Designing a nanobody against a bacterial PIN domain protein

The target is a bacterial PIN domain-containing protein, and the sequence used here may be just one domain of it.

Target sequence: MTAGSFLADTQIILWSIKDDPRLSEEHRAVLASDATVYASAASVWEIAIKRSIGKLDVPDDLPALLPRMQFQPLTITFQHAHVVGRLPRHHGDPFDRLLIAQAQVENLTILTADKQFALYDVALA

The binder is a 115-residue nanobody, numbered sequentially along the chain rather than by an antibody scheme.

Starting nanobody: QVQLQESGGGLVQPGGSLRLSCAASGSIYQILIVGWYRQPPGKQREWVATIVLDIFTDYADSVKGRFAISRDNAKNTVYLQMNDLKPEDTAVYYCNAYEDGETSWGQGTQVTVSS

Folding the sequences together gives this model.
């Protein structure tokens, strides 16, 4: 049994920042554990877009905040970007599809409440 | 919670065109990502197109070049322009949005392509 290495989807990150009651007890347990939980640059990009159009009220210093919340930064590589094009076309959300590609390449389990991730060949929690 | 309502379906001959609308309500913010899906008779629902804001669009291979997704932010409405329609495009068309950990679906609008 490996200690998990996880990739949080964007919504899990947002709920963590706000201590939102919609964050499940199972996800809270992972986030509170000694498991490694990555936050992708793809999620930071998605959040930045939502903030720029007035959709989110999140702290301006997100790149500094996330490591303080014990998220490990995950950069986007050429391999991550290349793999996106090979994914089956189950939906068109480009941020989700990039997270899935990163999880496949880096062998990570995605923390998510979004059922659309289950359509892909990726471990979920 | 976002509420979605599709409209614009109907009966059309092959080669014809229709424009579907997906009107959003119940949110004071613009929805970032909206998808169109369709369910052909006797088959599972399949992805058709996605729009991110009004700047990024993506399409299923079967509709690329024939369908165009767009949005009108003032009306909080997303459109699917369907051109050169074929009998295999016959389906109930749904829009969805993912907001705050929930996927919202509309009720669907029937598109029938038949001679």
């Amino acid at each position: 049994m490996t200690a998990g290495s996880f990739l949080a989807d964007t919504q899990i990150i947002l709920w963590s920042i706000k201590d939102d009651p919609r964050l499940s007890e199972e996800h809270r347990a992972v986030l509170a554990s000694d498991a490694t939980v990555y936050a992708s640059a793809a999620s930071v990009w998605e959040i930045a877009i939502k903030r720029s159009i007035g959709k989110l009220d999140v702290p301006d210093d997100l790149p500094a905040l996330l490591p303080r919340m014990q998220f490990q930064p995950l950069t986007i590589t050429f391999q991550h970007a290349h793999v996106v094009g090979r994914l089956p076309r189950h939906h068109g959300d480009p941020f989700d599809r990039l997270l899935i590609a990163q999880a496949q390449v880096e062998n990570l389990t995605i923390l998510t409440a979004d059922k659309q991730f289950a359509l892909y060949d990726v471990a979920l929690a | 919670q976002v509420q979605l309502q599709e409209s614009g379906g109907g009966l059309v001959q092959p080669g014809g065109s229709l424009r579907l609308s997906c009107a959003a309500s119940g949110s004071i913010y613009q929805i970032l990502i909206v998808g169109w899906y369709r369910q052909p008779p006797g088959k599972q629902r399949e992805w058709v197109a996605t729009i991110v804001l009004d700047i990024f669009t993506d399409y299923a291979d079967s509709v690329k070049g024939r369908f165009a997704i767009s949005r009108d932010n003032a009306k909080n409405t997303v459109y699917l322009q369907m051109n050169d329609l074929k009998p295999e495009d016959t389906a109930v068309y749904y829009c969805n949005a993912y907001e705050d950990g929930e996927t919202s679906w509309g009720q669907g609008t029937q598109v029938t392509v038949s001679s």

The site combines helical residues of the target, including Gln11, Ile49, Lys50, Ile53, Pro94, Phe95 and Gln116, with loop residues Arg22, Lys55, Arg89 through Asp93, and Asp114. The nanobody meets it with all three CDRs and some framework. Every structure and every effect on binding described here is a computed prediction, not a measurement. Each mutant is compared with the parent sequence, meaning the best design up to that point.

Thr103→His, in CDR3, makes the modelled interaction stronger. Threonine only grazes the target's Asp114, whereas histidine hydrogen bonds to it and rests against the target's Gln116. The longer, polar ring probably bridges a gap that threonine leaves open. This mutant becomes the parent sequence.

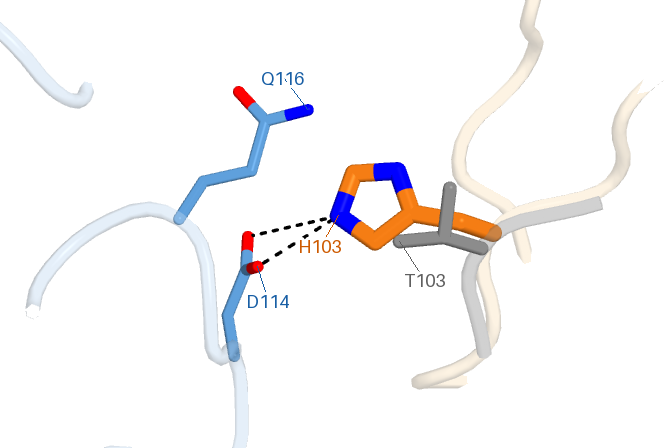
Thr103→His beside Asp114 and Gln116, with the old side chain in gray, the new one in orange and target residues in blue. In every panel, a dashed line is a polar contact in that particular model; the text goes by what most predictions agree on, which may be fewer bonds.

Tyr98→Lys, also in CDR3, scores about level with the parent. Tyrosine lies against the target's Asp114, while lysine forms salt bridges with both Asp96 and Asp114. However, the binder's Asp100 loses its backbone hydrogen bond to the target's Arg22, so gain and loss may cancel. Tyrosine stays.

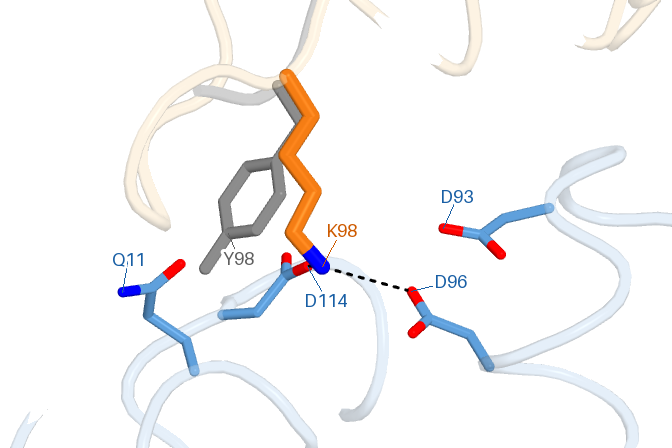
Tyr98→Lys with the target's Gln11, Asp93, Asp96 and Asp114.

Gln30→Asp, in CDR1, leaves predicted binding essentially unchanged. Glutamine touches the target's Lys55 and makes a backbone hydrogen bond to it. Aspartate keeps only the touch, forming no salt bridge despite its charge, and is not adopted.

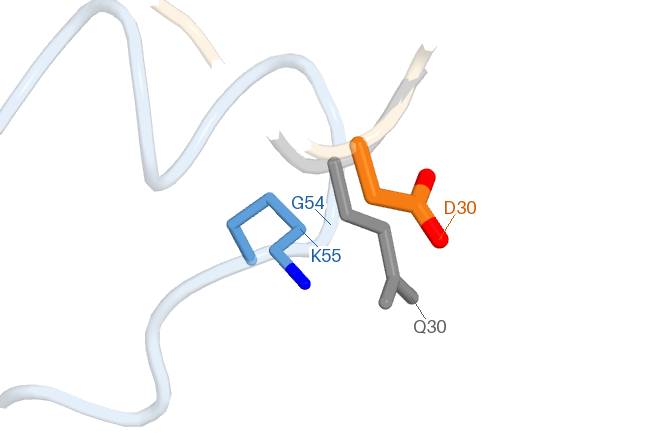
Gln30→Asp near the target's Gly54 and Lys55.

His103→Lys scores far below the parent. Histidine's contacts with the target's Asp114 and Gln116 give way to a complex that cannot be placed with confidence. Lysine might seem a natural partner for aspartate, but the result suggests that ring shape and hydrogen-bond geometry count for more here than charge.

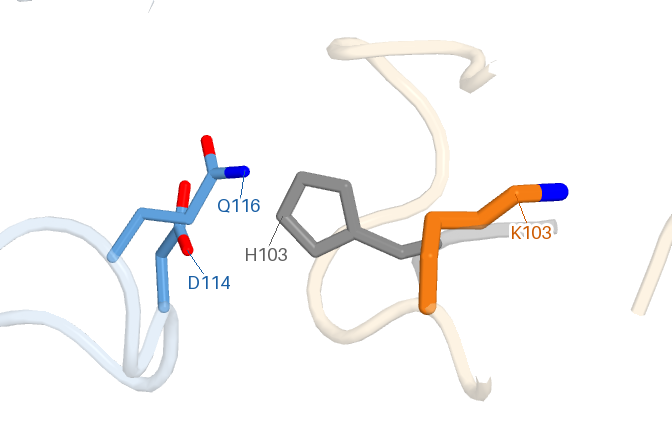
His103→Lys with the target's Asp114 and Gln116.

With Asp100→Glu, in CDR3, the modelled interaction holds steady. Glutamate keeps the backbone hydrogen bond to the target's Arg22 and adds a salt bridge to it, and the binder's Tyr29 now leans on the target's Lys55. The extra contacts bring no clear benefit, so aspartate remains.

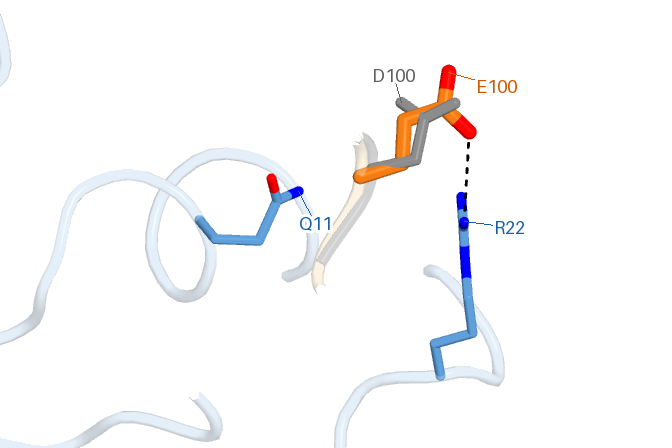
Asp100→Glu with the target's Gln11 and Arg22.

Gly101→Leu, the next position along CDR3, makes the modelled interaction much weaker. Glycine's backbone hydrogen bonds to the target's Gln11, and the leucine mutant has no reliable binding arrangement. Such a close approach may leave no room for a side chain, or the loop may need a turn that glycine makes most easily.

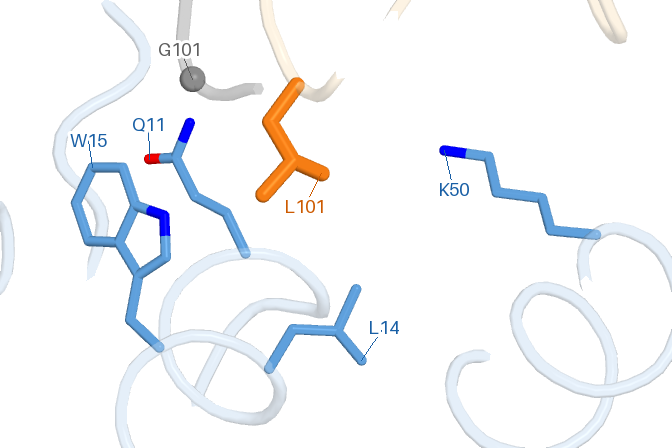
Gly101→Leu among the target's Gln11, Leu14, Trp15 and Lys50.

Asp100→Thr also falls far below the parent. Aspartate makes its backbone hydrogen bond to the target's Arg22, but with threonine the docking becomes uncertain. Since glutamate is tolerated, the position plausibly needs negative charge, or dislikes a side chain that branches so near the backbone.

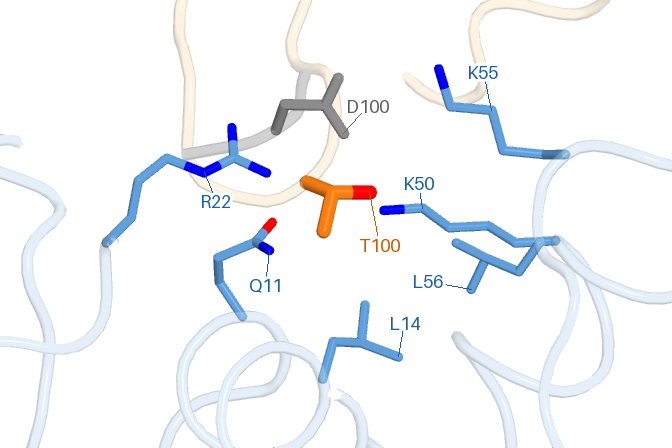
Asp100→Thr laid onto the parent's pose, with target residues including Gln11, Arg22, Lys50 and Lys55.

Glu99→Asp, in CDR3, strengthens the modelled interaction. Both acids form a salt bridge with the target's Lys55, and aspartate actually gives up glutamate's additional packing against it. The shorter side chain may hold the charge pair with less flexibility, or let the loop settle better. Asp99 joins His103 in the parent sequence.

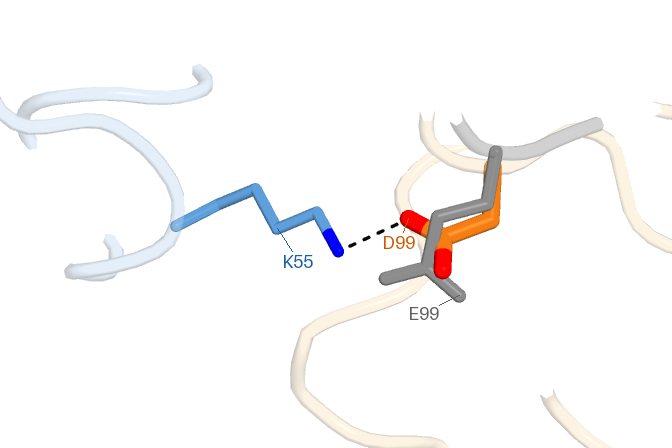
Glu99→Asp beside the target's Lys55.

Asp99→Asn scores below this new parent. The salt bridge to the target's Lys55 becomes a hydrogen bond. The binder's Asp100 also loses a salt bridge to the target's Arg22 that the parent now has, though framework Tyr37 gains contact with the target's His91. Asparagine is nearly the same size as aspartate, which points to charge as the thing that matters.

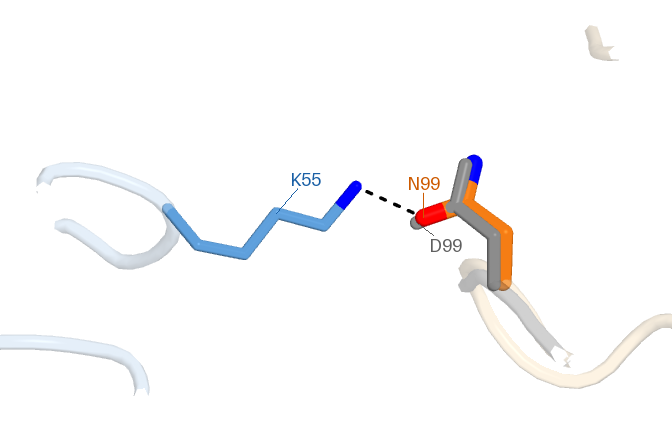
Asp99→Asn beside the target's Lys55.

Under Gln30→Arg, the modelled interaction gets weaker. In this parent, glutamine just brushes the target's Gly54 and Lys55, while arginine lies against Lys55. Bringing two positive charges together is the likely cost, and glutamine stays.

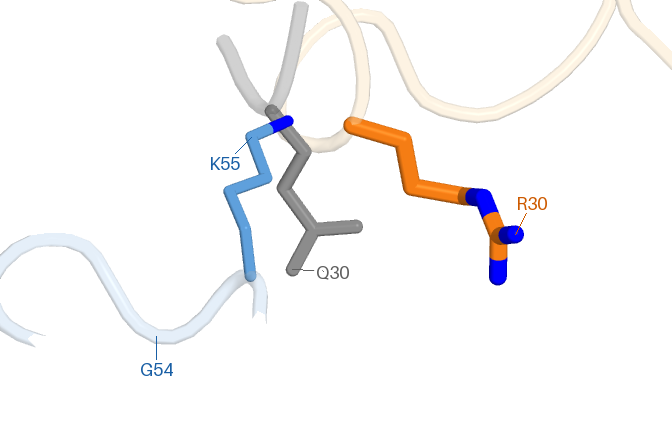
Gln30→Arg near the target's Gly54 and Lys55.

Tyr59→Arg, in CDR2, makes no appreciable difference to predicted binding. Tyrosine has only marginal contact with the target's Arg89, and the mutant makes a backbone hydrogen bond to it. That bond needs no particular side chain, and the starting design had it with tyrosine. The mutation is left behind.

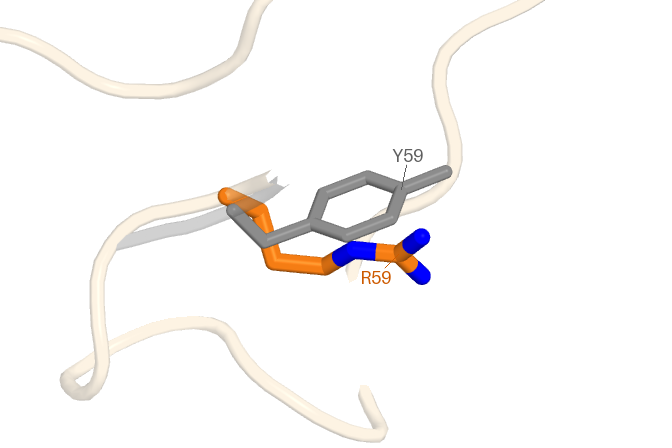
Tyr59→Arg, with no target residue close enough to be drawn.

Tyr98→Arg, Asp100→Glu and His103→Lys together score far below the parent. These positions had contacted the target's Asp114, Arg22 and Gln116, and the mutant yields no trustworthy complex. Lys103 was very damaging alone and Glu100 neutral, so lysine is the main suspect, but Arg98 cannot be judged separately.

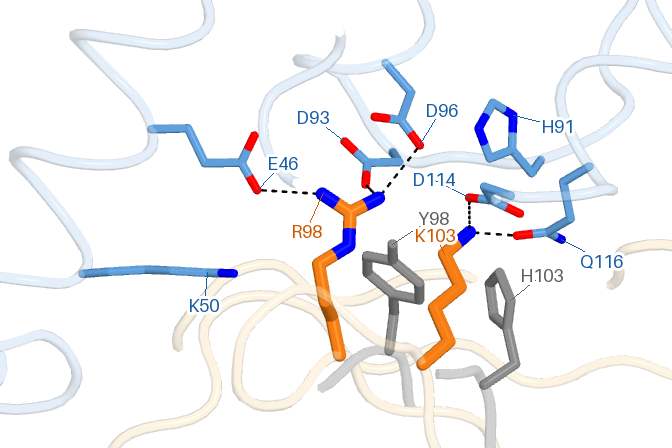
Tyr98→Arg and His103→Lys, with target residues including Asp93, Asp96, Asp114 and Gln116.

Gly101→Gln sharply weakens the modelled interaction. Glutamine reaches the target's Trp15, but glycine's backbone hydrogen bond to Gln11 disappears, as does the one from the binder's Asp100 to the target's Arg22. With a polar and a hydrophobic replacement both faring badly, the trouble seems to be having a sizeable side chain here at all.

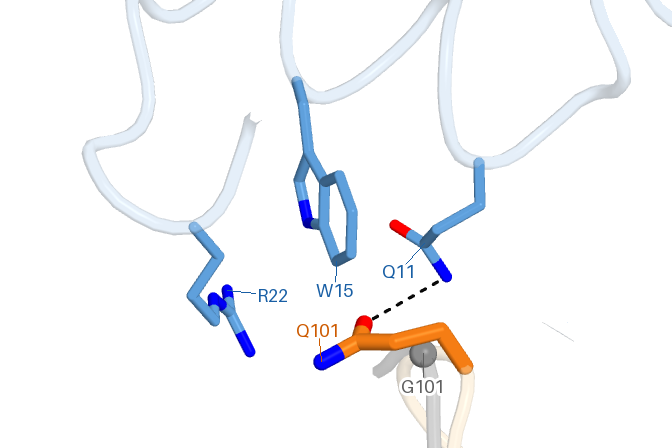
Gly101→Gln with the target's Gln11, Trp15 and Arg22.

Asp58→Ala, in CDR2, scores below the parent. Aspartate forms a salt bridge with the target's Arg89, whereas alanine makes no consistent contact. This charge pair appears to help hold CDR2 in place, and it is retained.

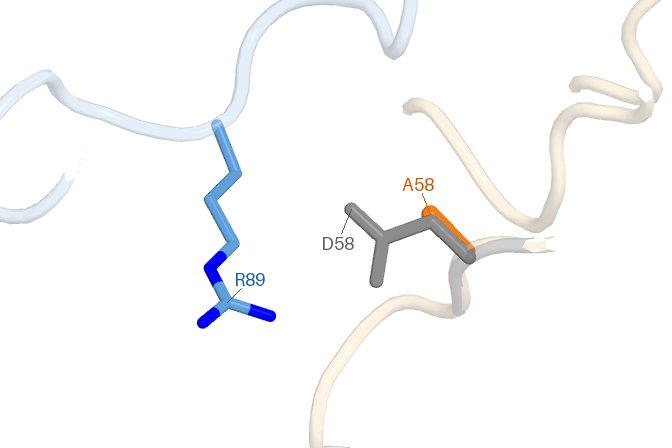
Asp58→Ala beside the target's Arg89.

Tyr98→Lys, now on the parent carrying Asp99, again scores about the same. In place of tyrosine's packing on the target's Asp114, lysine pairs with Asp93, Asp96 and Asp114. Once more the binder's Asp100 loses its backbone hydrogen bond to the target's Arg22, hinting that reaching this acidic cluster shifts the loop. The parent is unchanged.

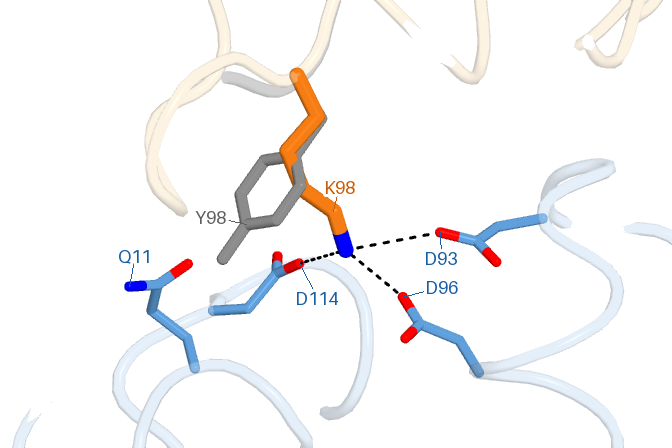
Tyr98→Lys with the target's Gln11, Asp93, Asp96 and Asp114.

Combining Tyr29→Ser in CDR1 with Tyr98→Val and Asp99→Glu makes the modelled interaction weaker. Serine, like tyrosine, only skims the target's Ile53. Valine loses tyrosine's contact with Asp114, and glutamate keeps the salt bridge to Lys55. The binder's Asp100 also drops its backbone hydrogen bond to the target's Arg22. Returning to Glu99 undoes an earlier gain and may explain part of the decline, but the shares of the three cannot be separated.

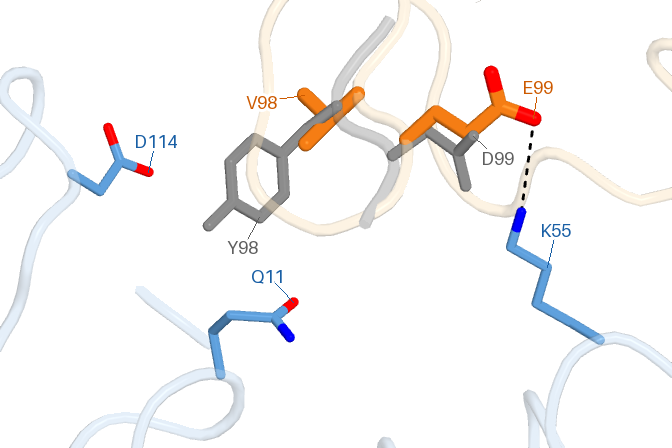
Asp99→Glu and Tyr98→Val with the target's Gln11, Lys55 and Asp114.

Gln30→Ser, Leu32→Phe and Ile33→Leu, all in CDR1, together score above the parent. Serine makes a backbone hydrogen bond to the target's Lys55, which glutamine was hardly touching. Where Leu32 met the target's Ile49 and Lys50, phenylalanine also reaches Glu46, Lys55 and Phe95. Leu33 keeps isoleucine's contact with the target's Asp93 but gives up Phe95. Fuller packing by the aromatic ring is an attractive explanation, though none of these mutations is tested alone. All three are kept.

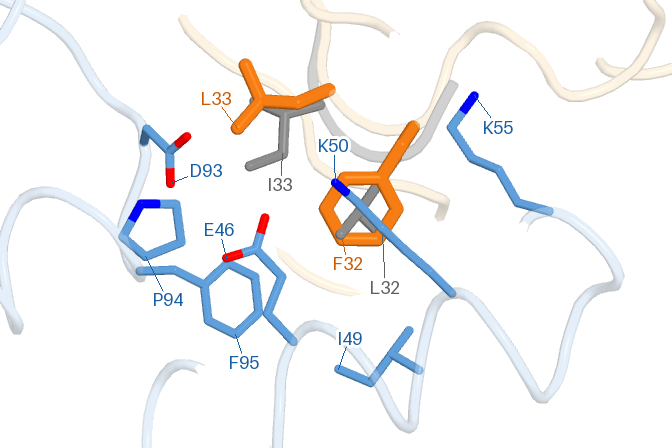
Leu32→Phe and Ile33→Leu, with target residues including Glu46, Ile49, Lys50, Asp93 and Phe95.

The best design overall therefore carries Ser30, Phe32, Leu33, Asp99 and His103. It scores far above the starting nanobody, with a confidently predicted interface.

Final nanobody: QVQLQESGGGLVQPGGSLRLSCAASGSIYSIFLVGWYRQPPGKQREWVATIVLDIFTDYADSVKGRFAISRDNAKNTVYLQMNDLKPEDTAVYYCNAYDDGEHSWGQGTQVTVSS

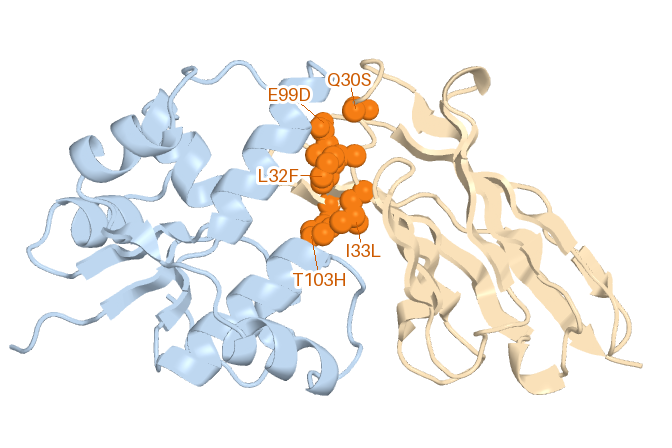
The whole final complex, with the target in pale blue, the binder in pale orange and side chains that differ from the start as orange spheres.

For this target, the predictions favor acidic binder residues facing its basic ones: Asp58 against Arg89, a short Asp99 against Lys55, and aspartate or glutamate at 100 by Arg22. They favor Gly101, whose backbone meets the target's Gln11, and His103 against its Asp114 and Gln116. In CDR1, the favored combination is a small Ser30, an aromatic Phe32 against the target's Ile49, Lys50 and Phe95, and Leu33.

The rest of the modelled interface is never varied, so its preferences are untested. The binder's Trp47 lies along the target's Arg89 to Gly92, its Val52 and Phe56 cover Pro94, its Leu53 meets Ile53, and its Tyr37 hydrogen bonds to Gln116.

The predictions argue against removing the acids at 58, 99 or 100, adding bulk at 101, or placing lysine at 103 or arginine at 30. Extra salt bridges, as with Lys98, need not improve predicted binding, particularly when the rest of CDR3 loses contact in exchange.